Sequence edits in a minibinder against a RelE/ParE family toxin

The target is a bacterial RelE/ParE family toxin from a type II toxin-antitoxin system.

Target sequence: MTPRYRVEFTRSARKEFERLPAKFRSKVIEALTLLSVNPYSELLQIKKLRGEEHLFRVRLRDHRVVYEIRDKTLVVTVIKIGHRREVYRR

Starting sequence of the 76-residue minibinder: QIDFTSLDFRKFKSAEGLLKSVIRQLRRAFKGNPELATSFIDALQSALKKAKSPEEIRAFAIAFQNLIQSFEKESQ

All structures and binding outcomes described here are computational predictions rather than measurements.

In the presence of A59L, predicted binding to the target appears essentially unaffected. Ala59, in the binder's third helix, rests against the target's Met1, and the longer leucine also reaches Thr2 and Val37. Further along the helix, however, binder Ser70 loses its hydrogen bond to the backbone of target Val7, and binder Glu74 its salt bridge with target Arg14. These changes may offset one another, and the starting design is retained.

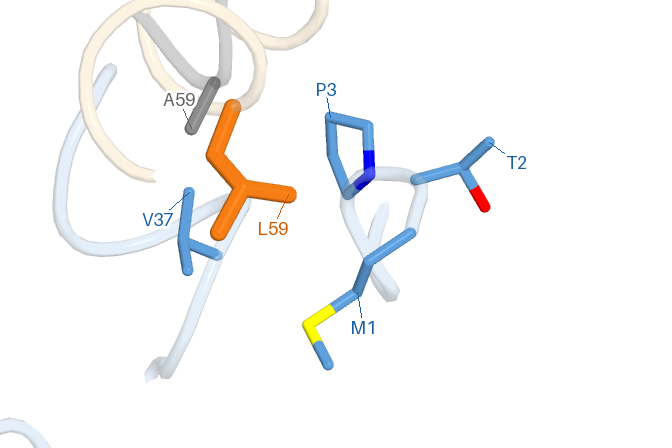
A59L, with the old side chain in gray, the new one in orange, and target Met1, Thr2, Pro3 and Val37 in blue. Dashes in these pictures mark polar contacts in a single prediction; the text goes by what most predictions agree on, which may be fewer bonds.

F60R and L67I, made together in the third helix, have a roughly neutral influence on predicted binding. Binder Phe60 lies against target Thr33, whereas arginine finds no stable partner. At binder position 67, isoleucine keeps leucine's contacts with target Val7 and Leu32 but exchanges Phe9 and Ile29 for Thr33. The separate effects of the edits are unknown, and neither is carried forward.

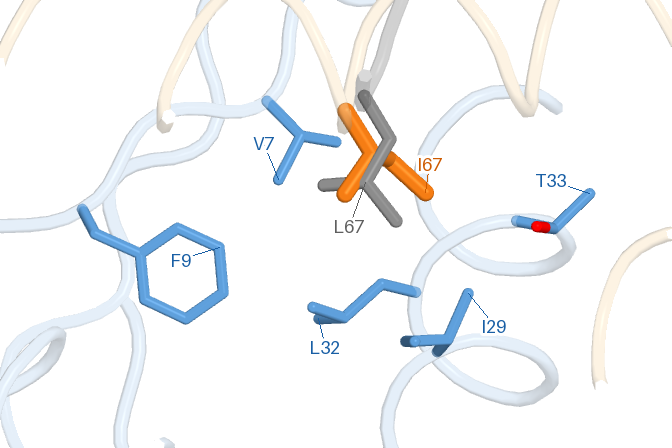
L67I among target Val7, Phe9, Ile29, Leu32 and Thr33.

For the binder in complex with the target, S6E is predicted to be an affinity-enhancing change. Position 6 lies in a binder loop, where neither serine nor glutamate makes lasting contact with the target. Binder Phe64 gains a contact with target Thr33, but the contacts do not show how the loop edit helps. This variant becomes the best design so far.

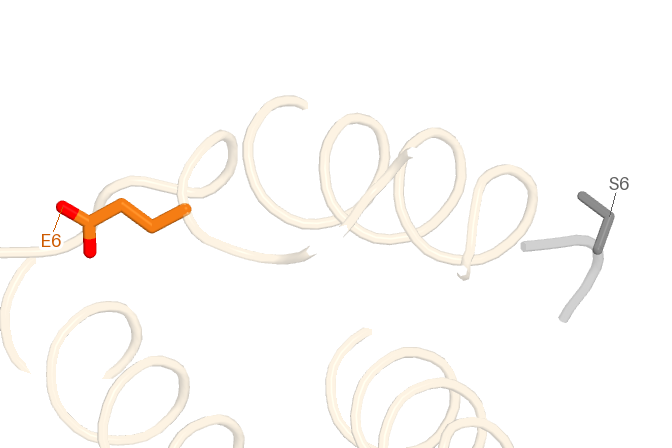
S6E, with the earlier binder laid onto the new pose and no target residue near enough to draw.

Following E55Q, the binder is expected to hold the target about as tightly as the best design so far. Glu55, in the binder's third helix, only grazes target Met1, as does glutamine. The negative charge therefore seems to matter little here, and the edit is not kept.

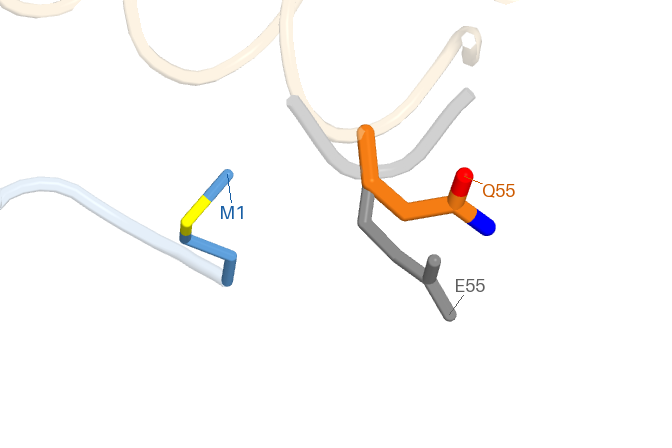
E55Q near target Met1.

With L67K and E74M, the binder may well bind far less avidly, and the prediction no longer settles on a reliable complex. Beforehand, binder Leu67 sits against target Val7 and Leu32, and binder Glu74 against target Arg14. Burying a charged lysine among hydrophobic side chains is probably costly, while methionine removes a negative charge beside an arginine. Either could contribute, and both are discarded.

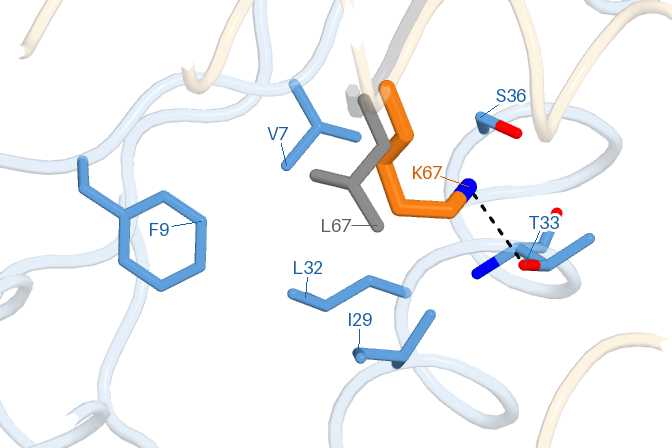
L67K with target Val7, Phe9, Ile29, Leu32, Thr33 and Ser36.

In this binder, S46K does not appreciably alter computed binding. Ser46, in the binder's second helix, forms a hydrogen bond with target Glu30. Lysine instead lies along that glutamate and makes a salt bridge with it. One polar interaction apparently substitutes for another without net benefit, so serine stays.

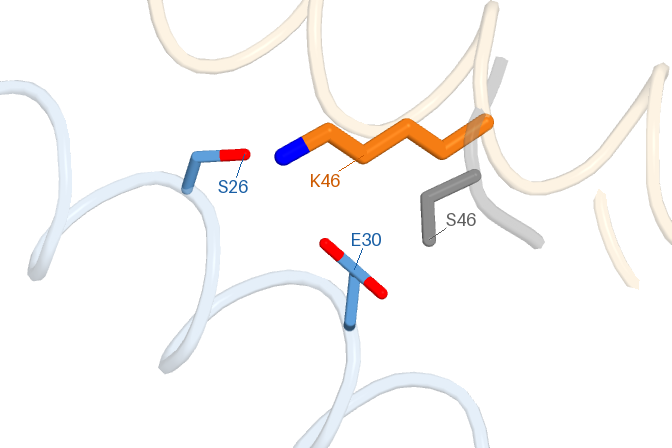
S46K beside target Ser26 and Glu30.

In the presence of E55V, modelled binding appears unchanged. Valine, like the glutamate it replaces, merely brushes target Met1. Charged, neutral polar and hydrophobic side chains thus perform alike at binder position 55, as might be expected at the rim of an interface. The edit is set aside.

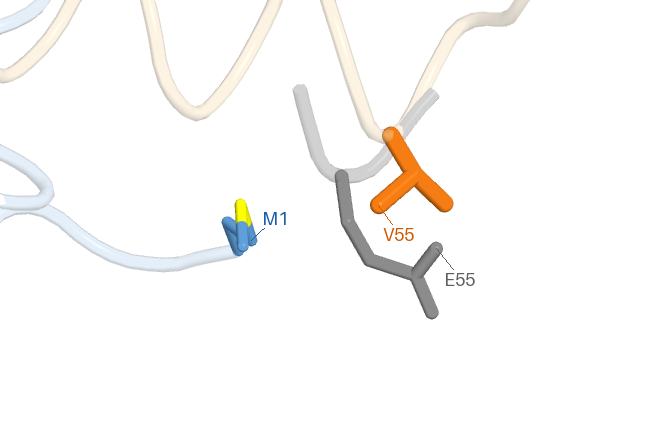
E55V near target Met1.

E55R and L67Y, both in the third helix, are together predicted to disfavor binding. Binder Arg55 scarcely reaches target Met1. Binder Tyr67 retains leucine's contacts with target Val7 and Leu32, adds Ile29, and forms hydrogen bonds with Thr33. Other contacts appear elsewhere, but binder Phe60 loses target Leu34, and binder Ala63 loses target Pro3 and Thr33. The larger ring may disturb the seating of the helix, although its effect is not isolated. Neither edit is kept.

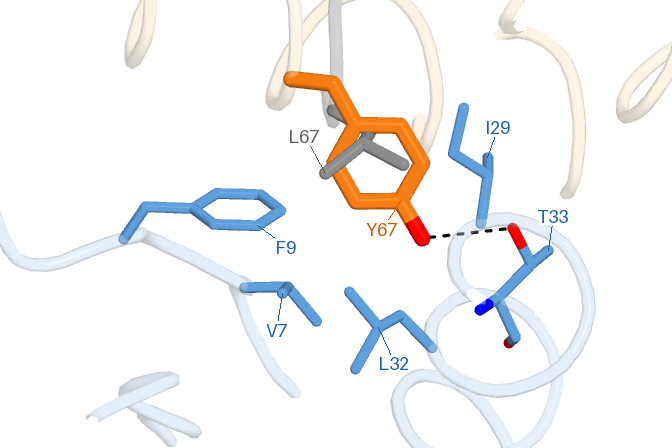
L67Y among target Val7, Phe9, Ile29, Leu32 and Thr33.

For the modelled complex, A43D is a strongly affinity-reducing change. Ala43, in the binder's second helix, fits against target Ser26 and Ile29, and with aspartate no dependable binding arrangement emerges. A larger, charged group probably lacks room here, and it may also be repelled by the target's nearby Glu30. Alanine is retained.

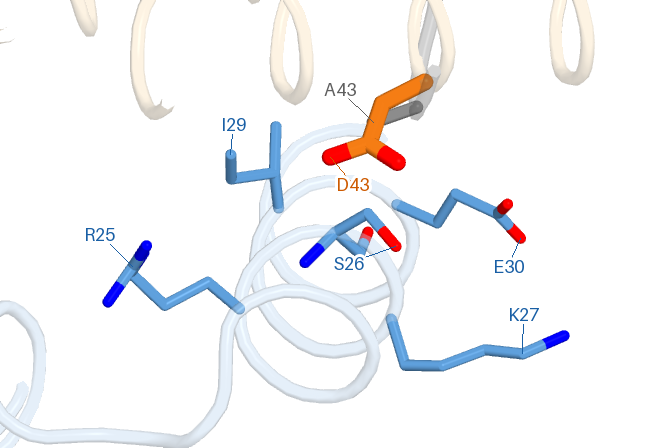
A43D laid onto the earlier design's pose, with target Arg25, Ser26, Lys27, Ile29 and Glu30.

Following I57R and S70T, the binder is predicted to bind the target much more tightly. Both lie in its third helix, where position 57 has no persistent target contact before or after. Binder Ser70 only skims target Val7, Glu8 and Phe9, whereas threonine forms a hydrogen bond to the backbone of that strand at Val7. In the second helix, binder Ser39 and Ala43 gain backbone hydrogen bonds to target Ser26, while Ser39 gives up its bond to target Arg25. Threonine's methyl group may help orient its hydroxyl, but the gain cannot be assigned to either edit alone. Both join S6E in the best design so far.

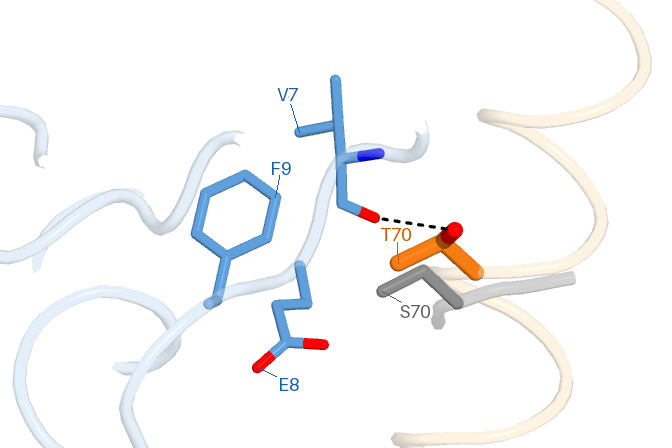
S70T beside target Val7, Glu8 and Phe9.

With F60K, the prediction is that the binder binds far less avidly. Binder Phe60 now covers target Thr33, Leu34 and Val37, and lysine maintains none of these contacts. The second helix also loses hydrogen bonds to target Ala22 and Ser26. Uncovering a largely hydrophobic patch is a plausible cause. However, F60R was tolerated alongside L67I in the starting design, so the cost seems to depend on the surrounding sequence. The edit is rejected.

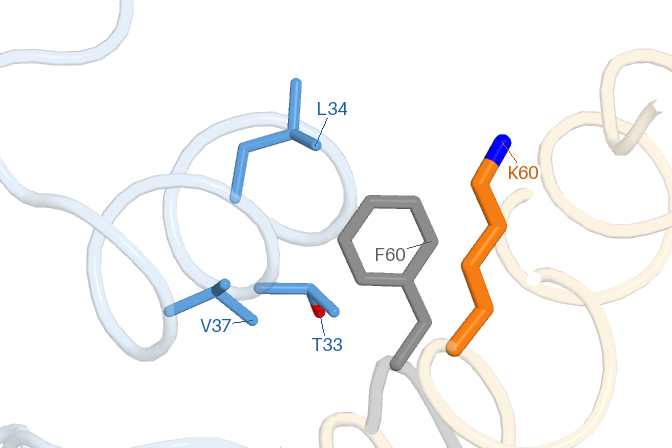
F60K facing target Thr33, Leu34 and Val37.

In this binder, F71K sharply reduces predicted binding. Phe71, late in the binder's third helix, nestles among target Phe9, Arg14 and Phe17, and the lysine variant cannot be placed on the target with confidence. The edit probably both removes aromatic packing and brings a positive charge close to the arginine. Phenylalanine stays.

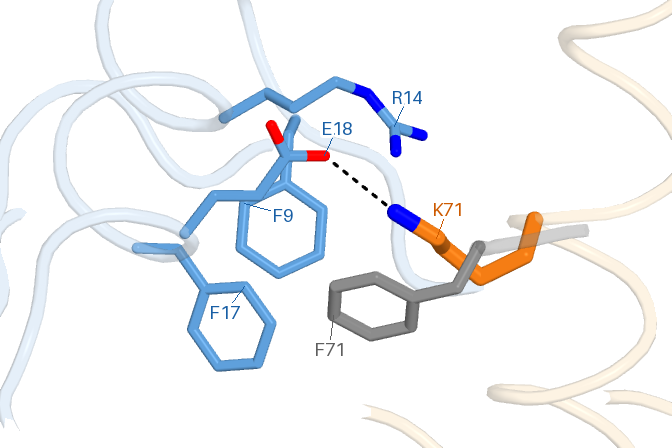
F71K with target Phe9, Arg14, Phe17 and Glu18.

In the presence of L67F, computed binding appears greatly diminished. Binder Leu67 touches target Val7, Leu32 and Thr33; phenylalanine keeps Val7 and Leu32, loses Thr33, and adds Phe9 and Ile29. These contacts alone do not explain the decline. Together with the tyrosine variant, the result suggests that an aromatic ring fits this hydrophobic site poorly, and leucine is retained.

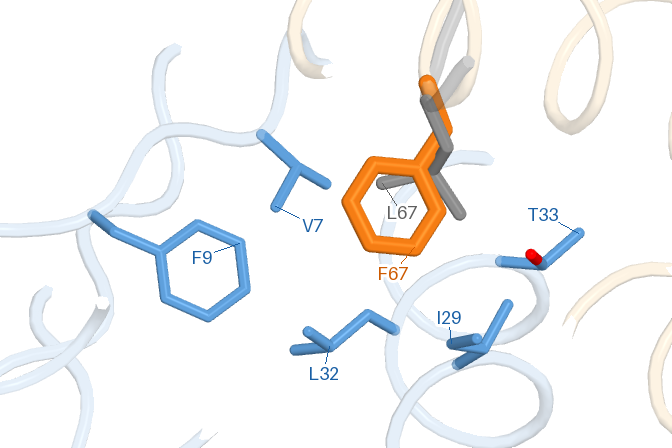
L67F among target Val7, Phe9, Ile29, Leu32 and Thr33.

A59S, within the binding region of the third helix, is predicted to disfavor binding. Binder Ala59 at this stage contacts target Met1, Thr2 and Val37. Serine keeps Val37 and forms a hydrogen bond to the Met1 backbone, while binder Phe60 loses target Thr33. Since leucine was tolerated earlier, the site may prefer a nonpolar group, with the new bond failing to repay the removal of water from the hydroxyl. The edit is dropped.

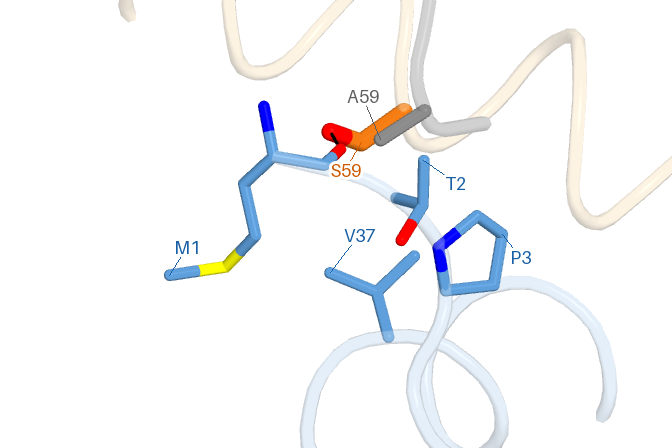
A59S beside target Met1, Thr2, Pro3 and Val37.

For the binder in complex with the target, the variant carrying L36H and S39N has much lower predicted affinity. In the second helix, binder Leu36 leans on target Phe17, a contact that histidine does not sustain. Binder Asn39 remains against target Arg25 and Ser26 but lacks serine's hydrogen bonds to Ala22 and Ser26, and binder Ala43 also loses its bond to Ser26. Lost packing and lost hydrogen bonding may both matter, and neither edit is kept.

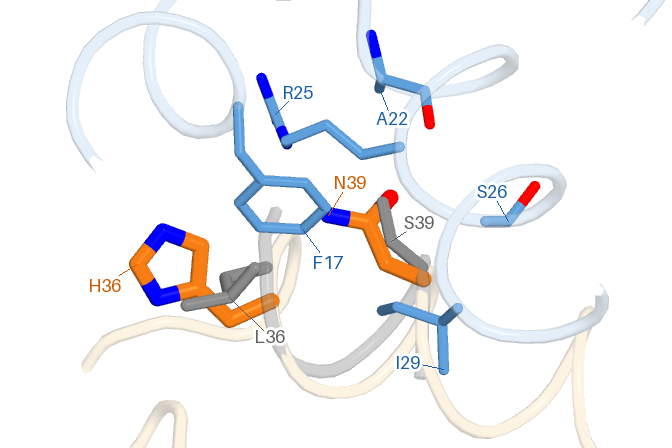
S39N and L36H with target Phe17, Ala22, Arg25, Ser26 and Ile29.

Following F60V, the binder is expected to bind less tightly than the best design so far. Valine makes none of phenylalanine's stable contacts with target Thr33, Leu34 and Val37, and binder Leu67 also parts from Thr33. Although hydrophobic, valine is probably too short to reach this patch. Binder Phe60 is retained.

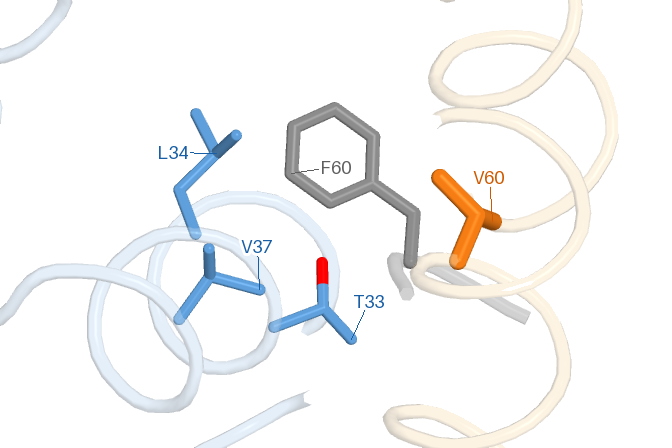
F60V facing target Thr33, Leu34 and Val37.

With A43S and F64P, the binder may well bind much less avidly, and no trustworthy complex is predicted. Binder Ala43 had been close against target Ser26, Ile29 and Glu30, and binder Phe64 against Ile29. Serine adds a polar group in a confined space, while proline removes an aromatic ring and is likely to distort the third helix. Their effects cannot be separated, and both are discarded.

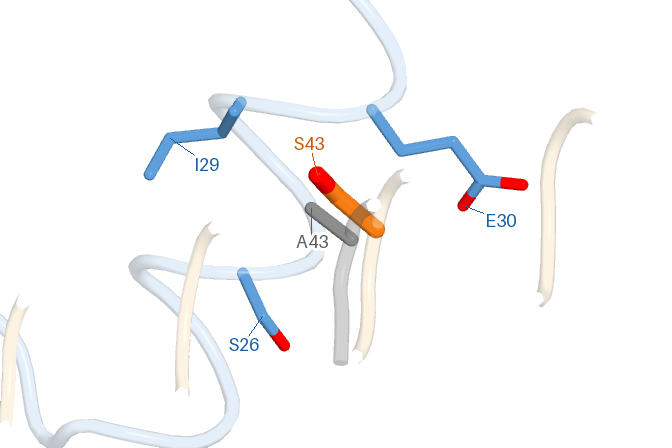
A43S beside target Ser26, Ile29 and Glu30.

In this binder, A43H combined with K50Y greatly reduces modelled binding, again leaving the bound arrangement uncertain. Histidine brings a bulky ring to the space that binder Ala43 occupies against target Ser26, Ile29 and Glu30. Further along the second helix, tyrosine cannot reproduce the salt bridge from binder Lys50 to target Glu30. Crowding and lost charge pairing are both plausible causes, and neither edit is carried forward.

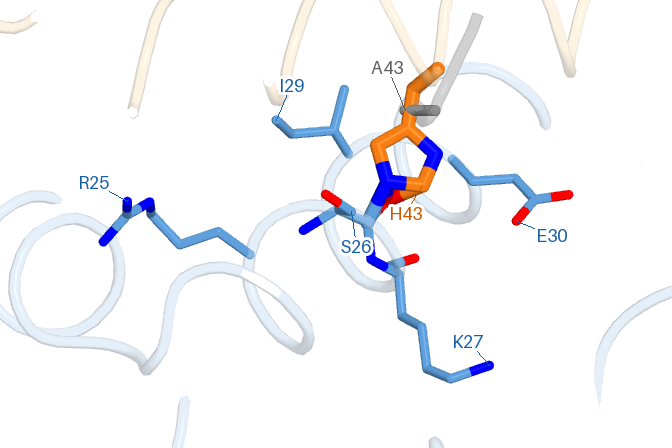
A43H with target Arg25, Ser26, Lys27, Ile29 and Glu30.

In the presence of A47L, predicted binding appears enhanced. Ala47, in the binder's second helix, hardly reaches target Glu30 and Thr33, whereas leucine settles against both and against Leu34, apparently filling unused space. Binder Phe60 and Leu67 relinquish target Thr33, Leu67 gains target Ile29, and binder Ser75 forms a hydrogen bond with target Arg14. The edit is kept.

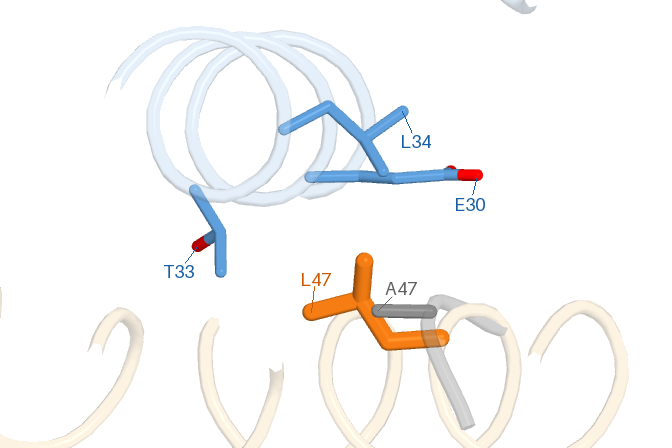
A47L facing target Glu30, Thr33 and Leu34.

The best design overall thus carries S6E, A47L, I57R and S70T. Its interface is modelled with confidence, and its predicted binding is far better than that of the starting design.

Final sequence: QIDFTELDFRKFKSAEGLLKSVIRQLRRAFKGNPELATSFIDALQSLLKKAKSPEERRAFAIAFQNLIQTFEKESQ

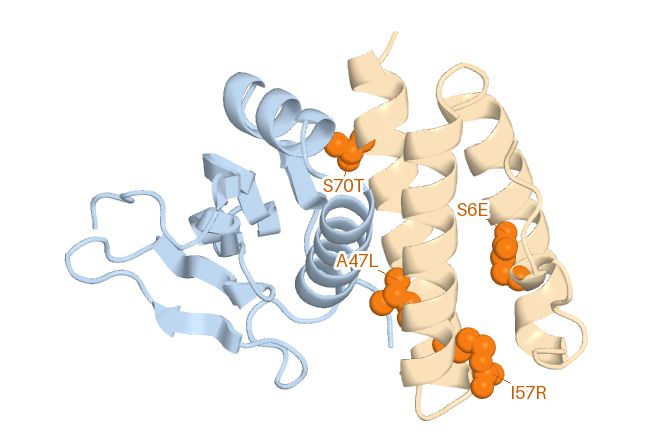
The final complex, with the target in pale blue, the binder in pale orange, and the side chains changed by S6E, A47L, I57R and S70T as orange spheres.

Against this target, the predictions favor a closely fitted hydrophobic face on the binder's second and third helices. Binder position 71 suits an aromatic ring against target Phe9, Arg14 and Phe17, and position 67 a branched aliphatic side chain against target Val7, Ile29 and Leu32. Binder Leu47 and Phe60 supply the nonpolar reach needed around target Leu34, while binder Leu36 meets target Phe17, and binder Phe40 and Phe64 meet target Ile29. Alanine is favored at binder position 43, although only aspartate was tried there alone, and a nonpolar residue is favored at 59.

Around this core, the favored design pairs binder Glu35, Lys50 and Glu74 with the opposite charges of target Arg25, Glu30 and Arg14, and uses the small hydroxyl-bearing Ser39 and Thr70 to bond with the target backbone. It also includes Glu6 and Arg57, which have no direct role in the contacts, the latter having been tested only with Thr70. Binder positions 46 and 55 tolerate the single edits tried. The predictions argue against lysine at 71, lysine or valine at 60, aromatic rings at 67, aspartate at 43 and serine at 59. With the lesser certainty of paired edits, they also discourage charge at 67, added bulk at 43, proline at 64, and loss of the packing and hydrogen bonds at 36 and 39.